# Designing a minibinder against a bacterial DUF2007 domain-containing protein

Target, a bacterial DUF2007 domain-containing protein: MNWRILAEDEQKVSEELVAVAVAYDDITAKLVQTYLIDHRVLTFTPEAPQVPLYPSIPQPIFIWVPLRKREEAVALLQELALNWAQEEAEEHA

Starting binder, 64 residues: SSRRLRILKKLLRKYKKKLKAAERELKSADPGDEDDEEEIDYYIQIQEIIQFLRKRIAEMEEED

A model of the two together, with the target as the first chain:
């Protein structure tokens, strides 16, 4: 899994948004975002990642949701993480 | 890889259908209603998903 749910102390609040997850590639970030959007939890991502000074280091992509949706978003992401791990296990079985 | 490409293409078909559904919802809504703002935002995010998928699929097909 190339993404995770942020711990409570990592969930920064900014302008009615809260960061709830982090991903380390653009496809993974988009898959997580689409899961939330399918359940009508709109998502926001920084416009574009800065060009990294060290391109060999993966840059984090934070997934932001409306603050009023924080608890719903975290619950959805917990379900997604369980399903993601189960699907990966089945592919490798 | 071809597996990621297949996943992205399947998602593109899914979100093209969702875009049409979202357009129908917007056409049936009353103009100027505040509830339409969330549906407009959802429609915009579906458009952004589609744009991302088209770009990444094209890039991956170019690599092959």
């Amino acid at each position: 899994m190339n993404w995770r749910i942020l711990a409570e102390d990592e969930q920064k609040v900014s302008e009615e948004l809260v960061a709830v997850a982090v991903a380390y590639d653009d496809i993974t970030a988009k898959l997580v975002q689409t899961y939330l959007i399918d359940h009508r939890v709109l998502t926001f991502t920084p416009e574009a990642p800065q060009v990294p000074l060290y391109p060999s280091i993966p840059q984090p992509i934070f997934i932001w949701v409306p603050l009023r949706k924080r608890e719903e978003a975290v619950a959805l992401l917990q379900e997604l993480a369980l399903n993601w791990a189960q699907e990966e296990a089945e592919e490798h079985a | 890889s071809s597996r990621r490409l297949r996943i992205l293409k399947k998602l593109l078909r899914k979100y093209k259908k969702k875009l049409k559904a979202a357009e129908r919802e917007l056409k049936s809504a009353d103009p100027g209603d505040e509830d339409d703002e969330e549906e407009i935002d959802y429609y915009i995010q579906i458009q952004e998903i589609i744009q991302f998928l088209r770009k990444r699929i094209a890039e991956m097909e170019e690599e092959d």

All structures and statements about binding here come from computation, not experiment.

1. The first step changes I to T at position 46, in the binder's second helix, where I46 only grazes target I37. The modelled interaction gets weaker. T46 keeps no steady contact, so even this marginal nonpolar surface may be useful.

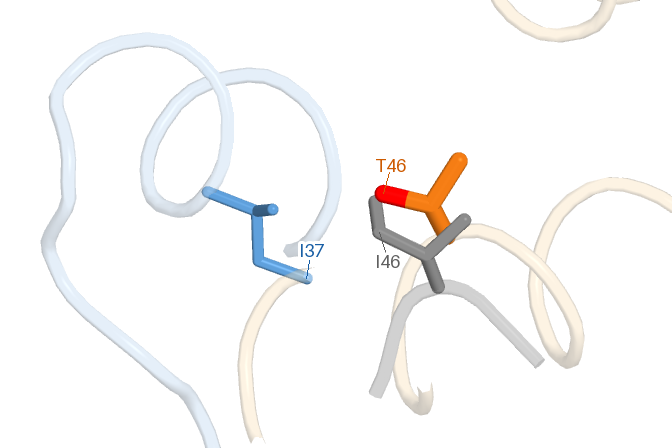
I to T at position 46 near target I37, with the old side chain gray, the new one orange and target residues blue. The close-ups each come from a single predicted structure, whose polar contacts are dashed; the text counts only contacts that most of the models share.

2. Further along that helix, F to I at position 52 replaces a ring lying against target D26, I27 and K30. Predicted affinity is much lower, and the binder cannot be placed reliably. A short, branched side chain probably cannot cover the same surface as a flat ring.

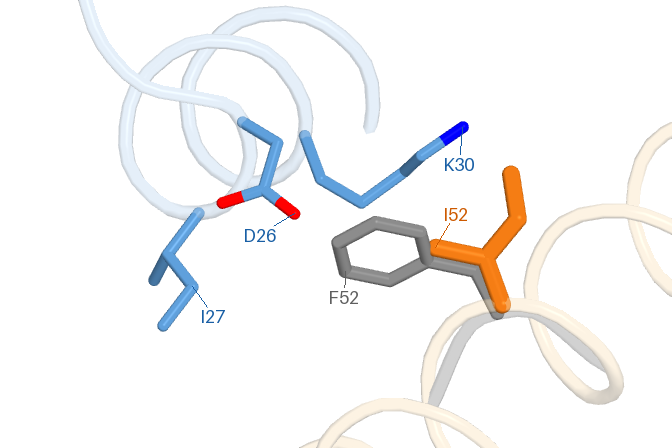
F to I at position 52, overlaid on the earlier pose, with target D26, I27 and K30.

3. This step pairs Y to R at position 15, in the first helix, with F to H at position 52. Y15 packs against target T34 and hydrogen-bonds to its backbone and to D38; F52 covers target D26, I27 and K30. The modelled interaction weakens sharply, and the pose shifts. R15 meets target T34 and Y35 and forms a salt bridge with D38, which binder K14 loses. H52 hydrogen-bonds to target D26 and touches K30 but leaves I27. The new polar contacts apparently do not make up for what is lost, though either change could be responsible.

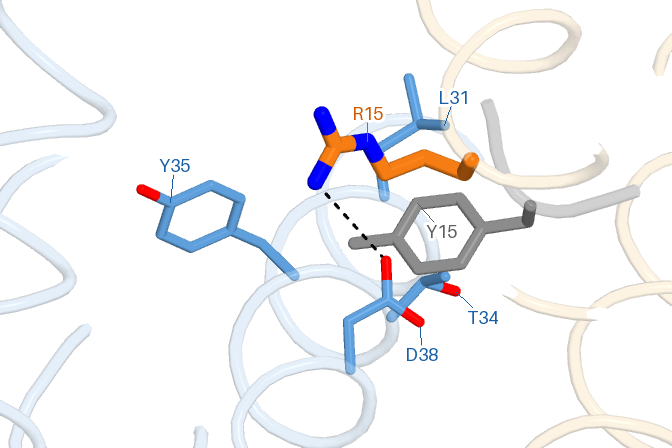
Y to R at position 15, with the old binder overlaid on the new pose, beside target L31, T34, Y35 and D38.

4. In the first helix, L to G at position 8 removes a side chain resting on target I27. Predicted affinity falls. G8 has no steady contact, and the binder adopts a different pose. Glycine offers no side chain for packing and tends to loosen helices, and both effects may contribute.

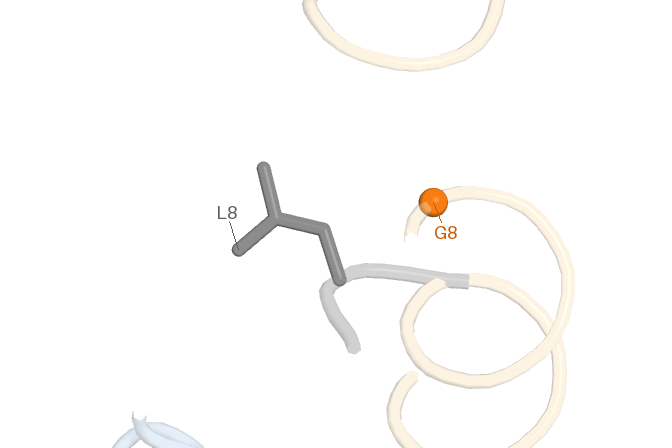
L to G at position 8, with the old binder overlaid on the new pose and no target residue near enough to show.

5. Next come R to N at position 3 and M to I at position 60, near opposite ends of the binder. R3 forms a salt bridge with target E91, while M60 brushes target I27. The modelled interaction is much weaker. N3 hardly reaches E91, I60 makes no steady contact, and binder R4 loses its hold on target I27 and T28. The missing charge pair is a plausible cause, but it is not tested alone.

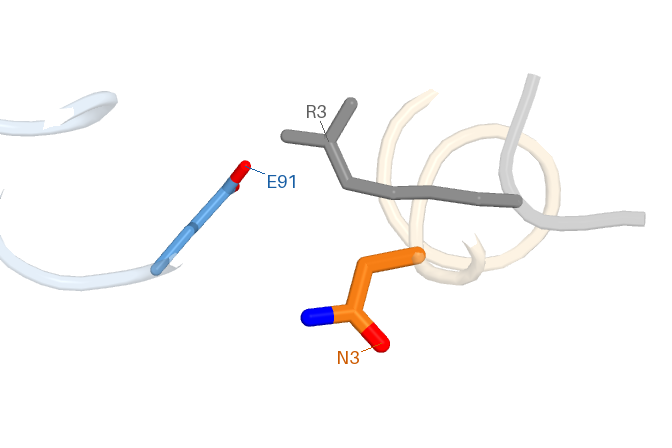
R to N at position 3, beside target E91.

6. The change Y to Q at position 42, in the second helix, replaces a ring packed against target I37 and loop residues R40 and L42. Predicted affinity drops steeply. Q42 hydrogen-bonds to the I37 backbone and still touches R40, but no longer packs against I37 or L42. This patch seems to value nonpolar coverage above an added hydrogen bond.

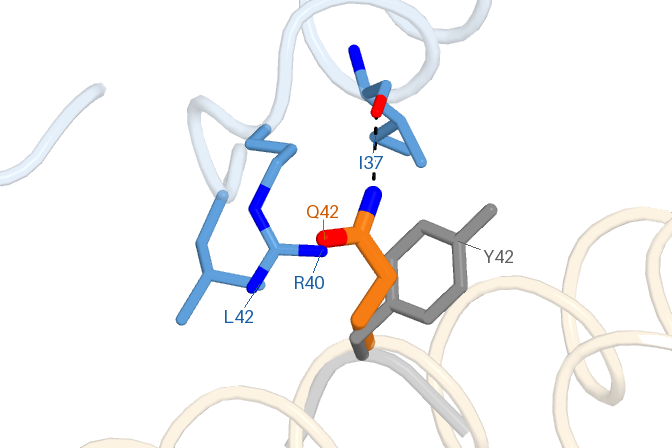
Y to Q at position 42, with target I37, R40 and L42.

7. At the same site, Y to F at position 42 removes only the hydroxyl from the ring that meets target I37, R40 and L42. The modelled interaction gets stronger, and this design becomes the incumbent, the best so far and the base for further changes. F42 keeps those partners and adds target V41. Elsewhere, binder L11 gains target T34, while binder I49 loses I37. Without its polar tip, the ring probably settles more closely against the loop.

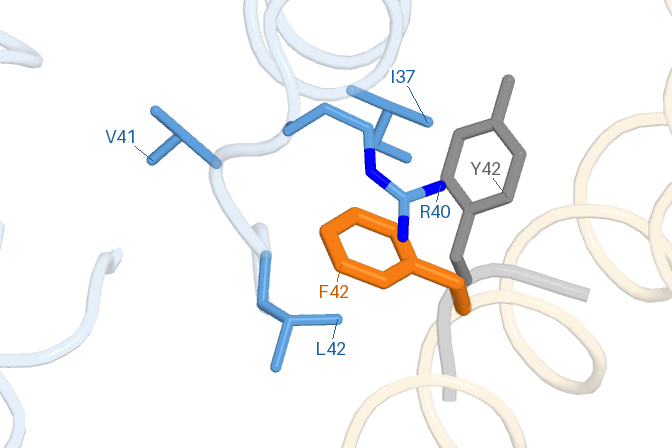
Y to F at position 42, with target I37, R40, V41 and L42.

8. This step combines E to Q at position 38 with F to W at position 42, both in the second helix. E38 forms a salt bridge with target R68, and F42 contacts target I37, R40, V41 and L42. Predicted affinity is far lower. Q38 only skims R68, and W42 retains just R40 and L42. The larger ring may fit poorly, although the lost charge could also matter.

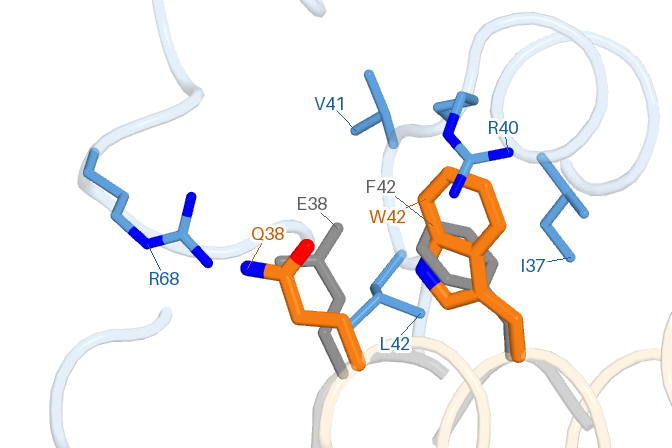
F to W at position 42 and E to Q at position 38, with target I37, R40, V41, L42 and R68.

9. The changes are Y to T at position 15 and Q to W at position 45. Y15 packs against target T34 and I37 and hydrogen-bonds to T34 and D38. Q45, in the second helix, lies against target I37 and L42 and hydrogen-bonds to the T43 backbone. The modelled interaction becomes much weaker, with no dependable pose. Threonine may be too short, tryptophan too bulky, or both.

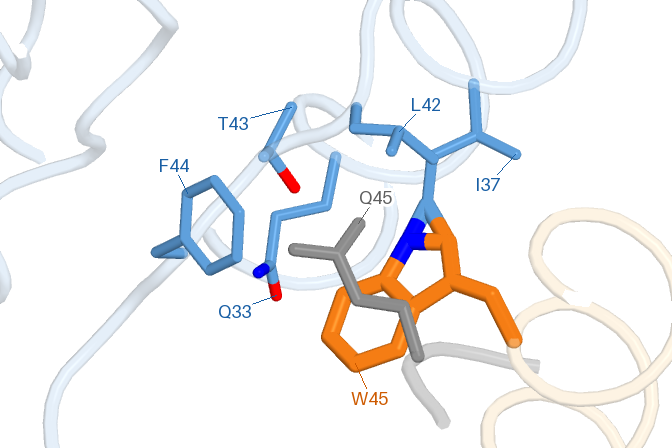
Q to W at position 45, with target Q33, I37, L42, T43 and F44.

10. Here L to N at position 11, in the first helix, accompanies F to M at position 42. L11 rests on target T34, and F42 spans target I37, R40, V41 and L42. Predicted affinity falls a long way. N11 only grazes target L31 and T34, M42 lets go of I37 and V41, and binder Y15 loses its hydrogen bond to target D38. Thinner packing at either site could explain the decline.

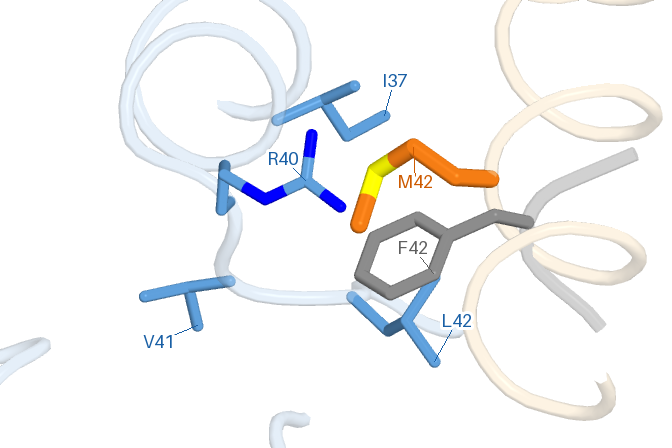
F to M at position 42, with target I37, R40, V41 and L42.

11. The second helix receives Q to F at position 45 and R to F at position 56. Q45 contacts target I37, L42 and the T43 backbone; R56 forms a salt bridge with target D26 and packs against I27. The modelled interaction weakens greatly, and no trustworthy pose emerges. A ring may crowd position 45, and phenylalanine cannot supply a charge for D26, but the two effects cannot be separated.

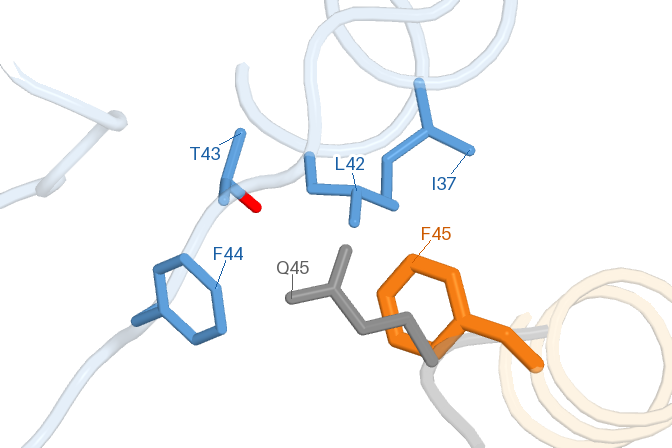
Q to F at position 45, with target I37, L42, T43 and F44.

12. This step makes Q to L at position 45 and F to W at position 52. Q45 meets target I37, L42 and T43, and F52 meets target D26, I27 and K30. Predicted affinity is higher, and both changes pass into the new incumbent. L45 gives up the T43 hydrogen bond but keeps I37 and L42, while W52 retains the old ring's partners. Binder I7 now packs against target L31, and binder M60 against I27. Leucine may suit its nonpolar neighbors and tryptophan may cover more surface, though the credit belongs to the pair.

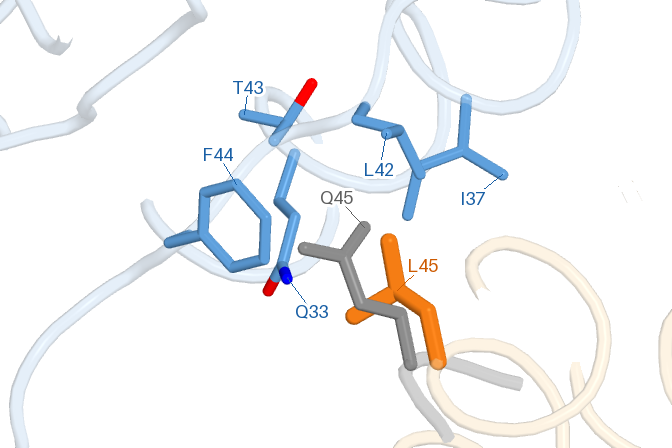
Q to L at position 45, with target Q33, I37, L42, T43 and F44.

13. Positive residues are exchanged: K to R at position 14, in the first helix, and R to K at position 56. K14 forms a salt bridge with target D38, and R56 forms one with target D26 while packing against D26 and I27. Predicted affinity is about the same, so the incumbent stays. Both salt bridges and the I27 contact survive, suggesting that charge matters more here than exact shape.

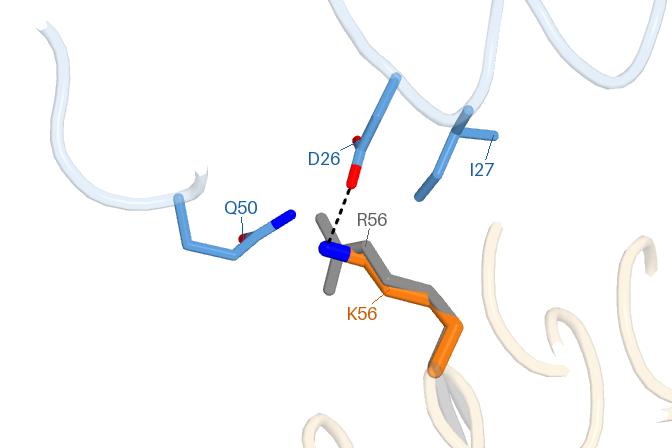
R to K at position 56, with target D26, I27 and Q50.

14. In the second helix, D to M at position 41 joins R to K at position 56. D41 touches target L42, and R56 engages target D26 and I27. The modelled interaction hardly changes, and neither change is kept. M41 still meets L42, K56 keeps the salt bridge, and binder L45 picks up target F44. Position 41 appears to tolerate quite different chemistry.

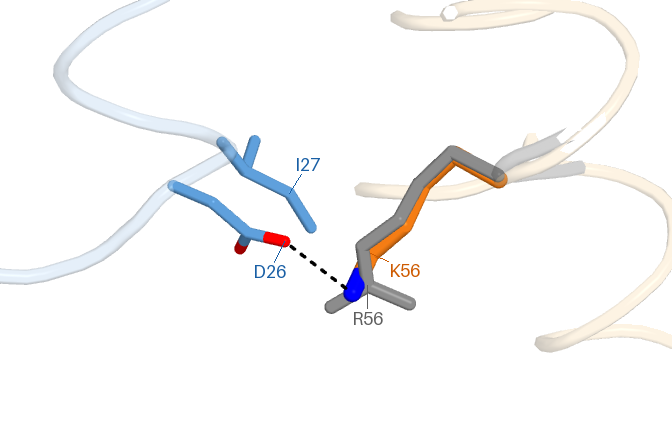
R to K at position 56, with target D26 and I27.

15. Next, F to L at position 42 is paired with R to S at position 56. F42 covers target I37, R40, V41 and L42, while R56 holds target D26 and I27. Predicted affinity is much lower, and the binder's placement becomes uncertain. Losing the ring, the salt bridge or both probably undermines the interface.

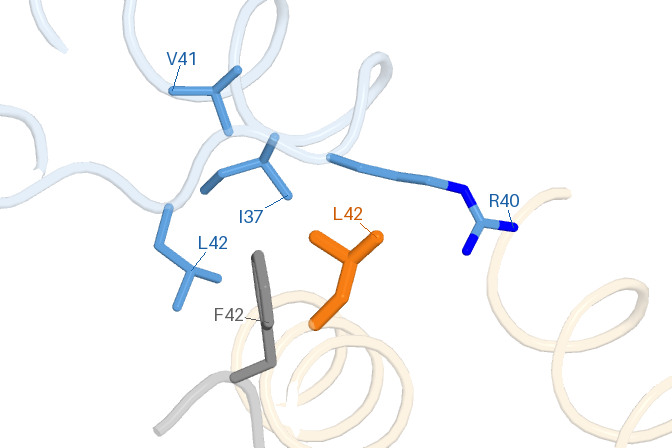
F to L at position 42, with target I37, R40, V41 and L42.

16. This step makes E to M at position 38 and R to L at position 56. In the incumbent, E38 only brushes target R40 and R68, whereas R56 packs against target I27 and forms a salt bridge with D26. The modelled interaction is far weaker, with no reliable pose. Since E38 makes so little contact, the lost charge at position 56 is the likelier cause, though it is not isolated.

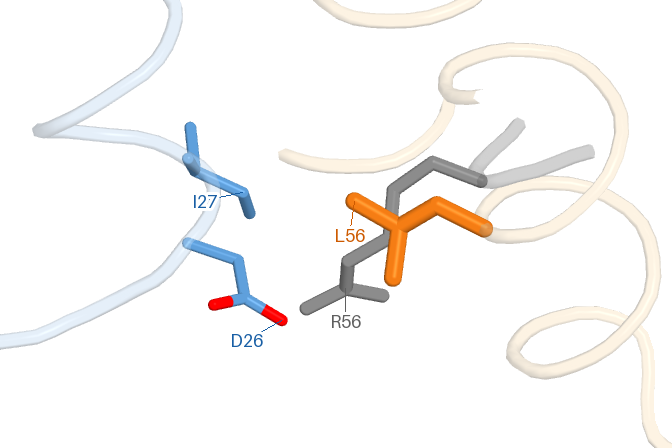
R to L at position 56, with target D26 and I27.

17. In the middle of the second helix, I to V at position 49 shortens a side chain that contacts target T34 and I37. Predicted affinity is essentially unchanged, and the incumbent remains. V49 keeps T34 but loses I37, perhaps at little cost because binder F42 and L45 also cover that residue.

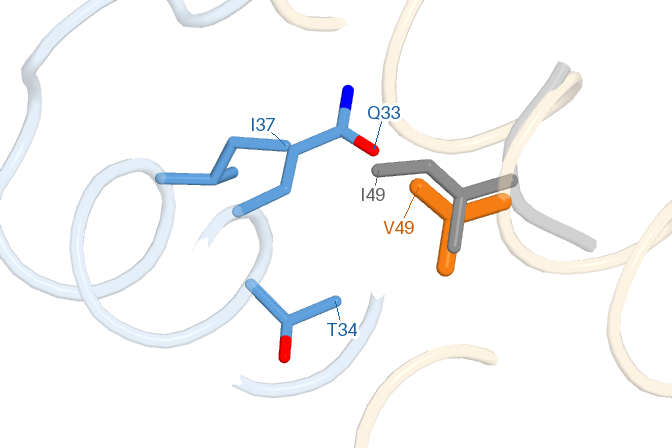
I to V at position 49, with target Q33, T34 and I37.

18. The changes are R to Y at position 3 and E to W at position 38. R3 forms a salt bridge with target E91, and E38 lightly touches target R40 and R68. The modelled interaction gets weaker, so the incumbent stands. Y3 packs against E91, and W38 against target L42, P66 and R68. The added packing may not repay the lost charges, though neither change is tested alone.

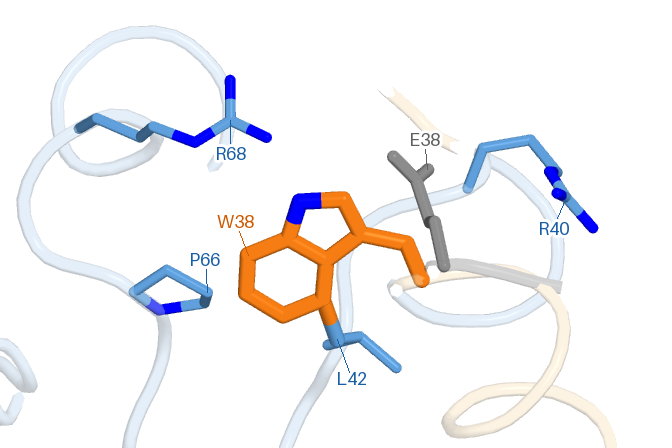
E to W at position 38, with target R40, L42, P66 and R68.

The best design overall comes from step 12 and carries Y to F at position 42, Q to L at position 45 and F to W at position 52. Its predicted affinity is far higher than the starting binder's, and its interface is modelled with confidence.

Final binder: SSRRLRILKKLLRKYKKKLKAAERELKSADPGDEDDEEEIDFYILIQEIIQWLRKRIAEMEEED

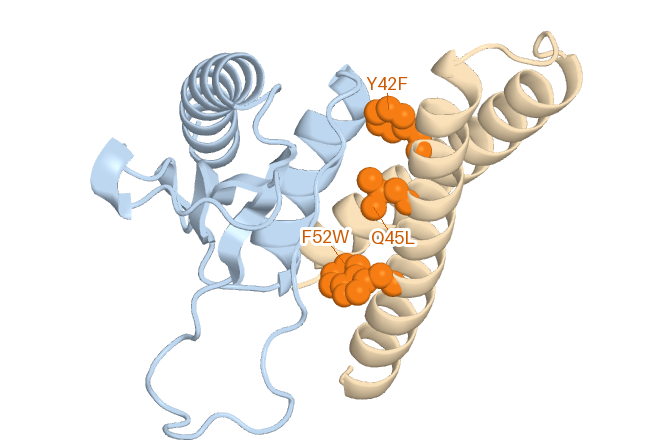
The whole final complex, with the target pale blue, the binder pale orange and side chains that differ from the start as orange spheres.

Against this target, the predictions favor nonpolar side chains of well-matched size. Binder position 42 does best with phenylalanine against target I37, R40, V41 and L42. Position 52 favors a large aromatic ring over target D26, I27 and K30, and tryptophan there works well together with leucine at position 45. Binder L8 and I46 are worth keeping, as are probably L11 and the hydrogen-bonding Y15, while position 49 accepts isoleucine or valine.

Around this packing, the predictions favor positive binder residues facing the target's acidic ones: position 3 toward E91, position 14 toward D38 and position 56 toward D26. Lysine and arginine both appear to serve at 14 and 56. The changes to avoid are glycine at 8, glutamine at 42, threonine at 46 and isoleucine at 52. Rings at 45, tryptophan or aliphatic residues at 42, and uncharged residues at 3 or 56 also look unfavorable, though that evidence comes only from paired changes.